The starting design is a nanobody (VHH) modelled against a TRASH domain-containing protein from Bacteroidota. It sits with both its CDR loops and its framework against the target.

Target sequence: MRTNLAIASLMALSFAACDSSKPKETTPAPAATAIMPVDSTKSYDIALVNNKKDPACGMPVTAGIADTAHYKDKVLGFCGTECKNEFKKNPDALIAAAELK

Starting design: DVQLVESGGGLVQPGGSLRLSCAASGFTDSIKVMGWFRQAPGKEREFIGAILVDSGRTFYAVSVKGRFTISRDNSKNTLYLQMNSLRPEDTAVYYCAAGVYSSSTGEDEIYWGQGTLVTVSS

Backbone model:
């Protein structure tokens, strides 16, 4: 059980200038002064997709979603555009690998 | 548990080559996919490529296709990234990742290495 290594906390103590009672090591404050929605590069939220795994390469979507595509009434996340392109060559054959939810 | 340790990063001139390694240990039989990601300063983490463990099939980001090659040594549980024709924009921390099915959680889990810095500069 080595979960304590996964918290590479970054960051600035956001409001801690006044309150430092709880350092927010799990708080992503790398750009606490910047509002992310406007400055975001394309990085899709896991909640927006209906699959657990990239159907082409098998990488879990928790690794990051760089591209999406529709399959019927579902939205699929892909770790990269090459994976999306591979899926589109034979979507019915690859859809089971996506592990839809 | 799976542990991943990257090595091979360093300073290299533009046009040069570098080979990264990622040694996997622990419950490596549960690994289904391995891949490389990178994160340059001020940018989001970028997918570089992946290899399916069972089939050996590889996938590459457009930005690196033709310049980078992923391979895996099954006997050593080691993933490689051969980087050729390096450019200053390839400067980043490179991370190894492994996708692992966990029977205890019923979820696919991802494990990350610590990262290895590659700097491409004259």

Numbering is sequential along each chain and follows no antibody scheme. Binder V33, F37 and L52 cover the target loop carrying C57 and M59, while binder R45, I110 and W112 gather around target A63. Binder F47 and F59 reach the helix containing target C83, where binder K65 and R57 form salt bridges with target E82 and E86, respectively.

All structures and effects on binding here are computed, not measured, and reflect how a structure prediction model judges the interface. Each trial edits the baseline, the best binder so far.

## Trial 1: I110L

What happens when CDR3 residue I110 becomes its isomer, leucine?

Prediction: Predicted affinity increases, and I110L enters the baseline. Leucine keeps the contact with target A63 and adds neighbouring T62, so branching farther from the backbone may suit this helix. The pose also shifts, taking binder R57 away from the like charge of target K89.

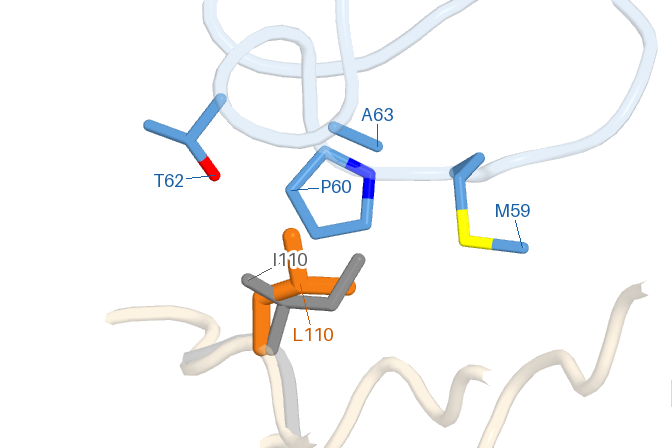
I110L near target M59, P60, T62 and A63, with the old binder laid onto the new pose (old side chain gray, new orange, target blue). Each close-up shows one of several predicted models, with close polar atoms joined by dashes; some don't hold up in repeat predictions, and the text doesn't count them.

## Trial 2: V33Y+A97L

How does the binder fare with larger side chains in CDR1 and CDR3?

Prediction: V33Y+A97L ranks far worse. In the baseline, binder V33 rests against target G58 and M59, and binder A97 grazes that methionine. The variant has no reliable pose. Crowding is plausible, but neither edit can be singled out.

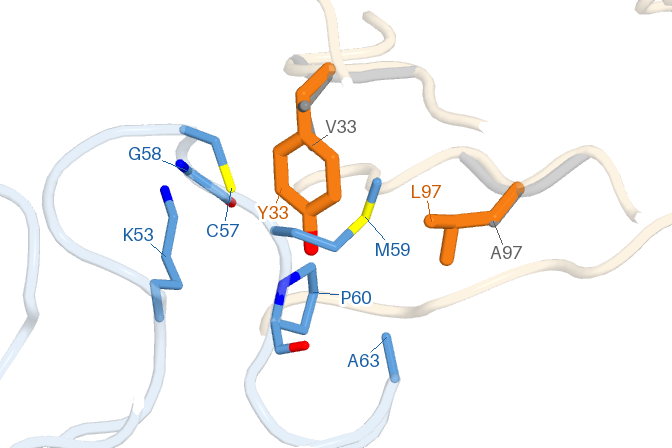
V33Y+A97L laid onto the earlier pose, with target K53, C57, G58, M59, P60 and A63.

## Trial 3: A97Y

What if position 97 alone changes, this time to tyrosine?

Prediction: A97Y is predicted to be very harmful. Alanine only brushes target M59, and with tyrosine the binder cannot be placed confidently. That light contact probably does not leave room for a ring.

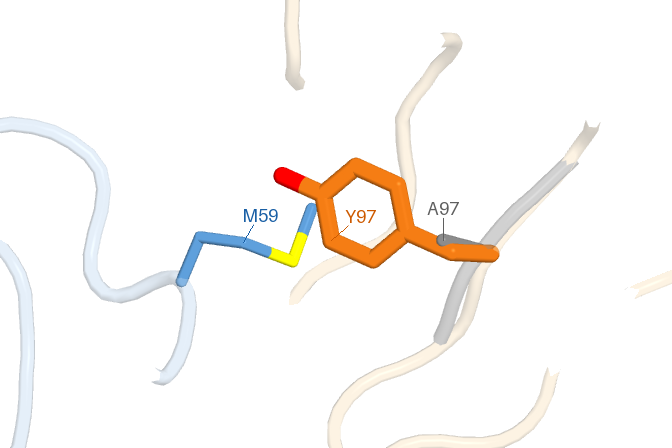
A97Y laid onto the earlier pose, beside target M59.

## Trial 4: V33I+R57N

What follows from pairing isoleucine in CDR1 with asparagine in CDR2?

Prediction: V33I+R57N comes out far behind in the prediction. One edit enlarges the side chain beside target G58 and M59, and the other removes the charge that pairs with target E86. No dependable pose emerges to show which matters more.

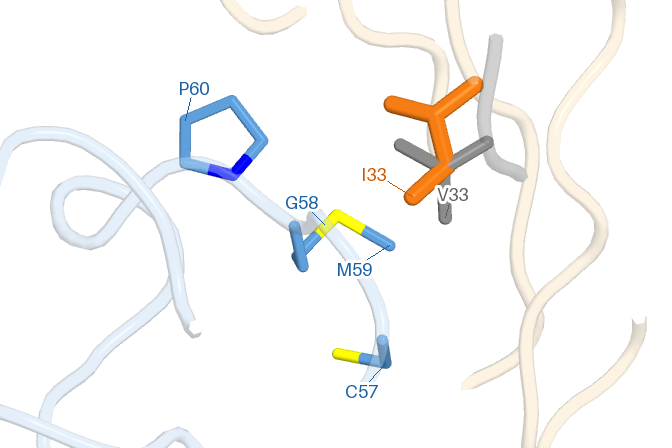
The V33I edit with target C57, G58, M59 and P60.

## Trial 5: V33I

What does V33I do on its own?

Prediction: It ranks worse, though less severely than the pair. Isoleucine retains target G58 and M59 and also reaches C57, but the pose shifts, suggesting that the extra carbon disturbs a close fit. R57N appears to have deepened the loss in the previous trial.

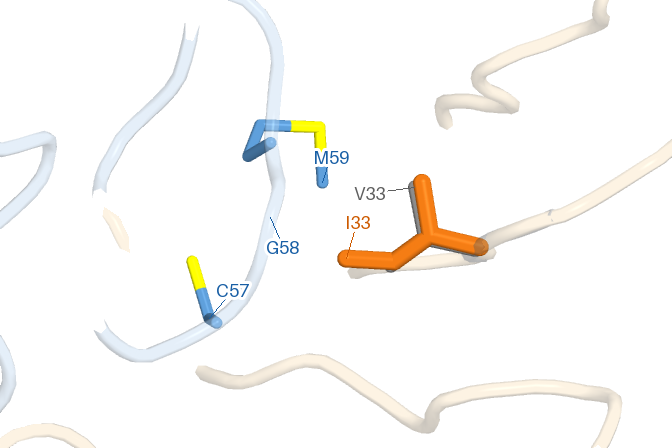
V33I with target C57, G58 and M59, the old binder laid onto the new pose.

## Trial 6: L110W

How does tryptophan compare with leucine at CDR3 position 110?

Prediction: L110W is predicted to bind far worse. Leucine lies against target T62 and A63, whereas the variant finds no convincing placement. The double ring may be too bulky for this spot.

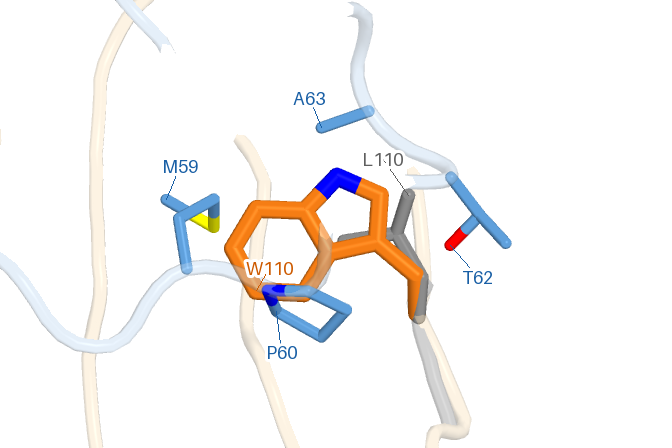
L110W laid onto the earlier pose, with target M59, P60, T62 and A63.

## Trial 7: K32I

What comes of exchanging a CDR1 lysine for a hydrophobic residue?

Prediction: With K32I, predicted affinity decreases. The lysine has no consistent partner on the target, and isoleucine just grazes target K53 in a shifted pose. These contacts do not explain the loss.

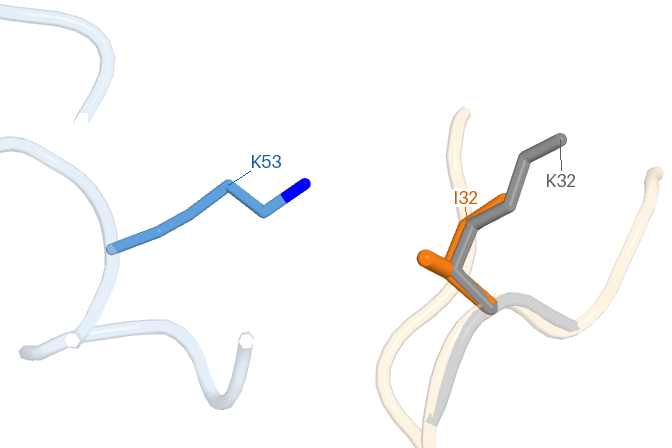
K32I near target K53, the old binder laid onto the new pose.

## Trial 8: L110K

How does position 110 respond to a positive charge?

Prediction: L110K ranks far worse. The leucine contacts with target T62 and A63 give way to an uncertain pose. Neither target residue can balance a charge, so shielding lysine from water here is probably costly.

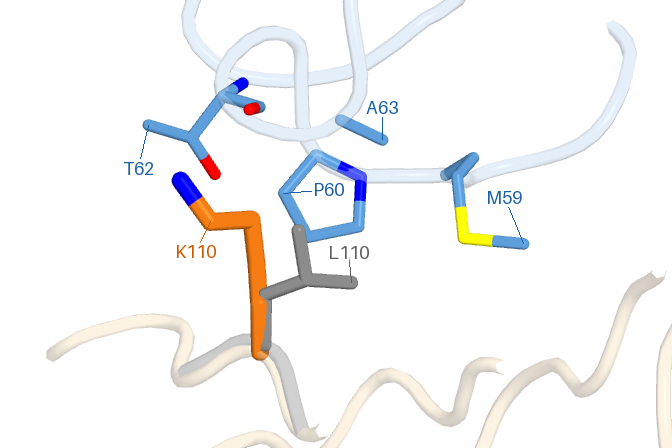
L110K laid onto the earlier pose, with target M59, P60, T62 and A63.

## Trial 9: V33H

What does histidine do at CDR1 position 33?

Prediction: V33H sharply decreases predicted affinity. Valine fits against target G58 and M59, but histidine yields no trustworthy complex. Together with V33I, this suggests little room for anything larger.

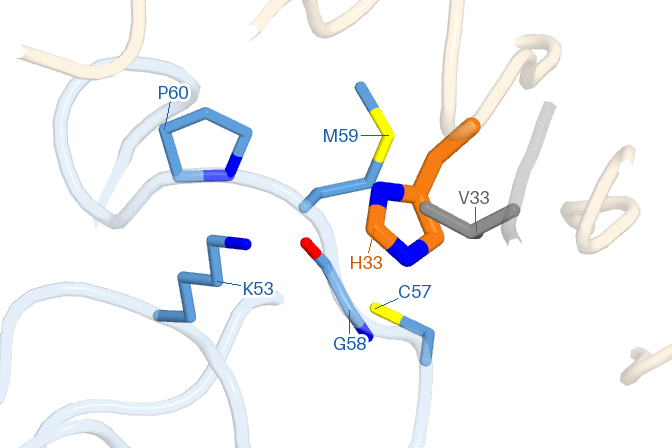
V33H with target K53, C57, G58, M59 and P60.

## Trial 10: G35K

What happens when a CDR1 glycine becomes lysine?

Prediction: G35K is predicted to be very harmful. Glycine makes only glancing contact with target M59, and the variant has no settled pose. A long, charged side chain probably competes for the methionine's space.

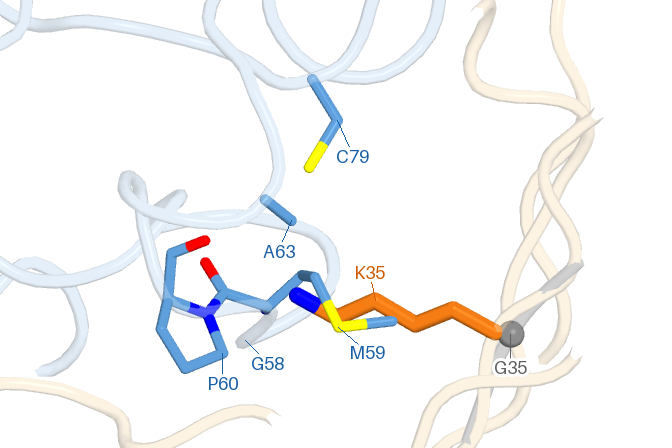
G35K laid onto the earlier pose, with target G58, M59, P60, A63 and C79.

## Trial 11: R57N+E107D

What is the effect of removing a CDR2 charge while shortening a CDR3 acid?

Prediction: R57N+E107D ranks about the same, and the baseline stays. Binder N57 loses the arginine's salt bridge with target E86. Binder D107 keeps the glutamate's bridge to target K52 but lies near the like charge of target E99 as the pose shifts. The E86 bridge seems dispensable in this setting, although the edits could mask each other.

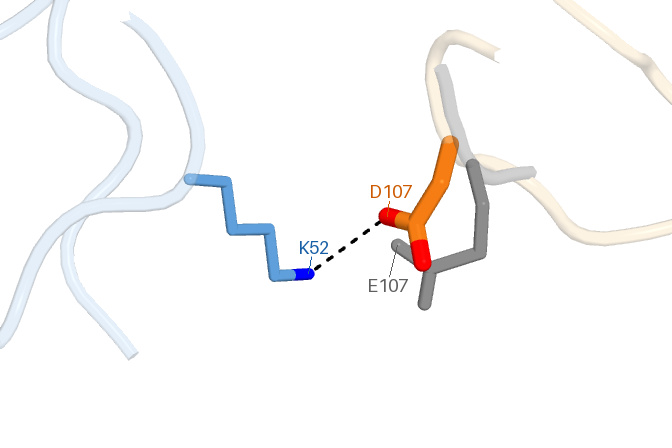
The E107D edit with target K52, the old binder laid onto the new pose.

## Trial 12: F59I

How does a branched side chain compare with the ring at CDR2 position 59?

Prediction: F59I is predicted to bind better and joins I110L in the baseline. Phenylalanine touches target A56, C57 and E86. In a shifted pose, isoleucine gives up A56 and gains E82 and C83, so closer contact with the target helix may account for the gain.

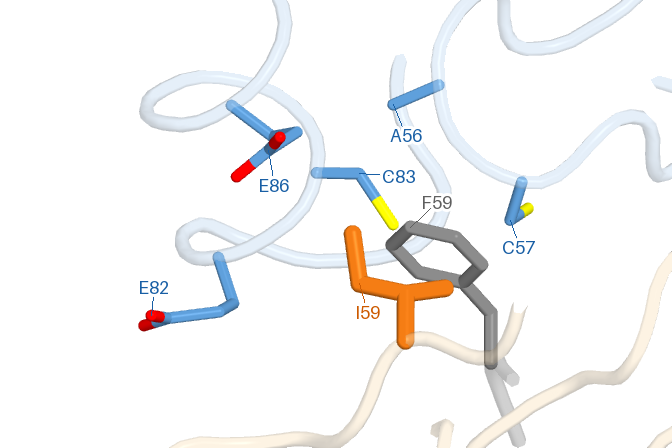
F59I with target A56, C57, E82, C83 and E86.

## Trial 13: A50W

What if the CDR2 alanine at position 50 becomes tryptophan?

Prediction: A50W falls far behind in the prediction. Alanine lightly touches target C57 and M59, and tryptophan leaves the binder without a credible placement. As at binder positions 35 and 97, a small residue seems to make room for the target loop.

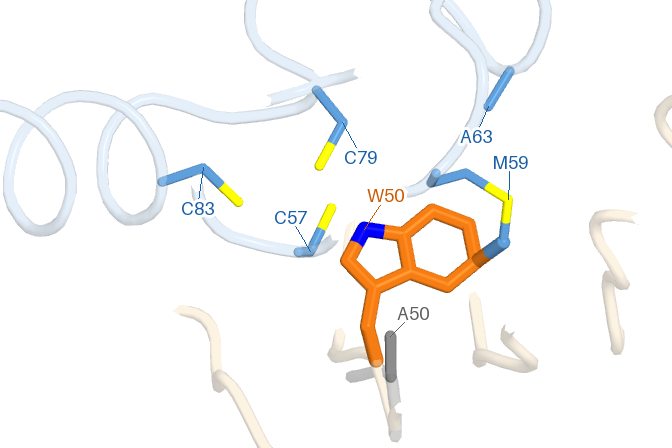
A50W with target C57, M59, A63, C79 and C83.

## Trial 14: V33N

How does a polar amide fare at position 33?

Prediction: V33N is predicted to bind worse. Asparagine keeps valine's contacts with target G58 and M59 and adds a hydrogen bond to the G58 backbone, but binder F37 loses touch with target M59. The new bond may not repay that loss and the cost of taking an amide out of water.

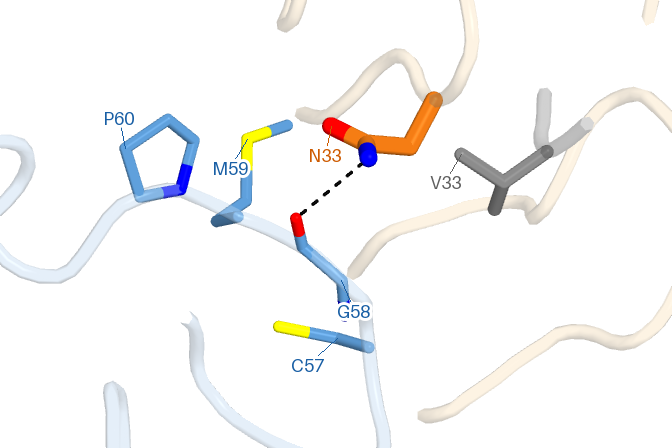
V33N with target C57, G58, M59 and P60.

## Trial 15: V33S

What about the smaller serine at the same position?

Prediction: V33S is predicted to be harmless, ranking about level, and is not carried forward. Serine keeps target G58, lets go of M59 and hydrogen-bonds to the C57 backbone. As the pose shifts, target M59 loses binder F37 but gains binder A97. These exchanges may roughly cancel.

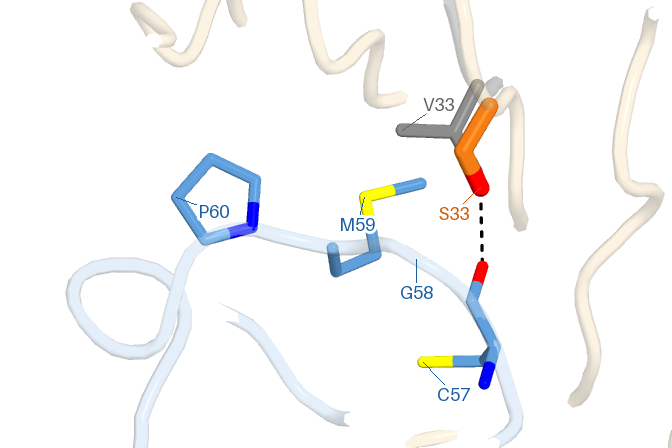
V33S with target C57, G58, M59 and P60.

## Trial 16: V33P+I59F

What results from proline at position 33 with phenylalanine back at 59?

Prediction: V33P+I59F ranks worse. Proline touches target G58 and M59 as valine does, while phenylalanine regains target A56 at the expense of E82 and C83. The salt bridges from binder K65 to target E82 and from binder E107 to target K52 also disappear. Undoing F59I could explain the decline, so proline's own effect is unclear.

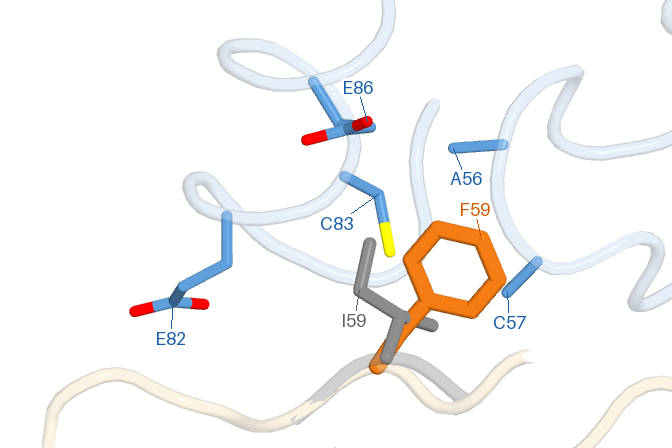
The I59F edit with target A56, C57, E82, C83 and E86.

## Trial 17: L110Y

How does tyrosine perform at position 110?

Prediction: Predicted affinity decreases steeply with L110Y. In this baseline, leucine nestles against target P60, T62 and A63, whereas tyrosine gives no reliable arrangement. As with tryptophan, a large rigid ring probably fits poorly.

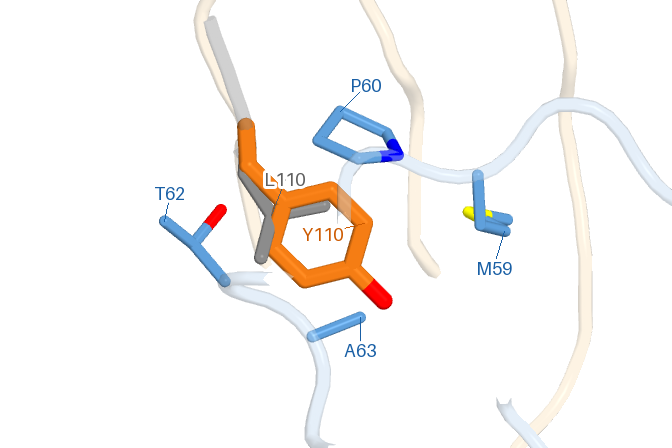
L110Y laid onto the earlier pose, with target M59, P60, T62 and A63.

## Trial 18: L52N+I59F

What happens when CDR2 takes asparagine at position 52 and phenylalanine at 59?

Prediction: L52N+I59F comes out ahead in the prediction and becomes the baseline. Asparagine replaces leucine's nonpolar contact with target C57 with a hydrogen bond to its backbone. Phenylalanine trades target E82 for A56 while keeping C57, C83 and E86.

In the shifted pose, binder A50 settles against target C57, the backbone of binder Y60 hydrogen-bonds to target E82, and binder K65 leans on that same glutamate. Binder F47 loses target C57 and C83. Only L52N separates this variant from the lower-ranked design of trial 1, which points to asparagine as the source of the gain.

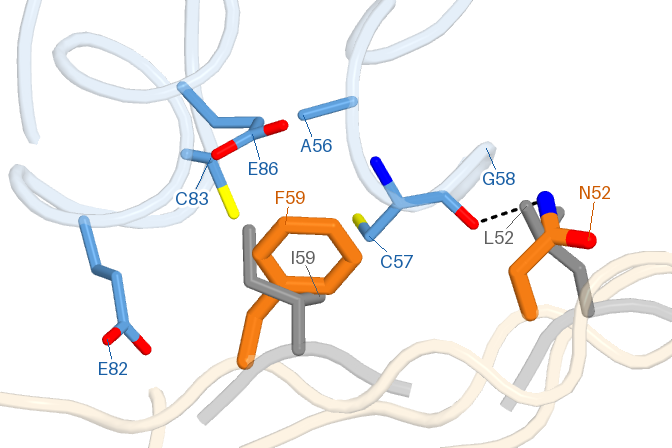
L52N+I59F with target A56, C57, G58, E82, C83 and E86.

## The final design and what the target favors

The best design overall is L52N+I110L, with position 59 back at its starting phenylalanine. It ranks far better than the start, and its interface is predicted with confidence.

Final design: DVQLVESGGGLVQPGGSLRLSCAASGFTDSIKVMGWFRQAPGKEREFIGAINVDSGRTFYAVSVKGRFTISRDNSKNTLYLQMNSLRPEDTAVYYCAAGVYSSSTGEDELYWGQGTLVTVSS

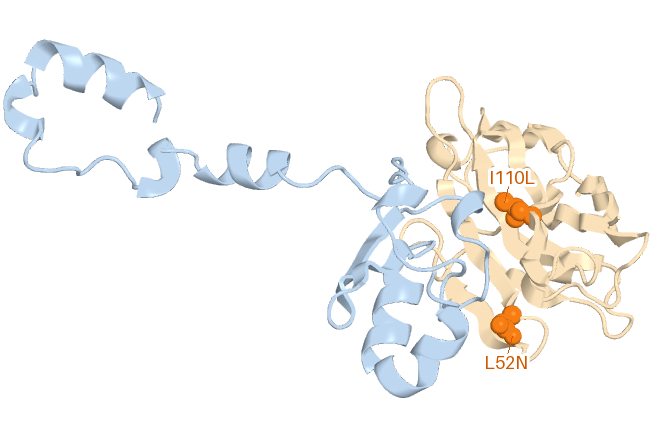
The final complex, with the target pale blue, the binder pale orange and the side chains changed by L52N+I110L as orange spheres.

The predictions favor a binder that leaves room for the target loop from C57 to M59. That means valine or serine at binder position 33, with G35, A50 and A97 kept small. Asparagine at binder position 52 supplies a hydrogen bond to this loop's backbone. Against target T62 and A63, leucine is the best residue tried at binder position 110. Binder position 59 takes a hydrophobic side chain: isoleucine is preferred alongside L52, while only phenylalanine is tested alongside N52.

The unedited framework residues F37, R45, F47, Y60 and W112 support the modelled interface. Salt bridges link binder R57, K65, E107 and D108 to target E86, E82, K52 and K53, respectively, though none is shown to be essential by itself.

The predictions argue against bulky rings or lysine at binder position 110, isoleucine at 32, and isoleucine, asparagine or histidine at 33. They also strongly disfavor large side chains at binder positions 35, 50 and 97, where target M59 appears to need the space.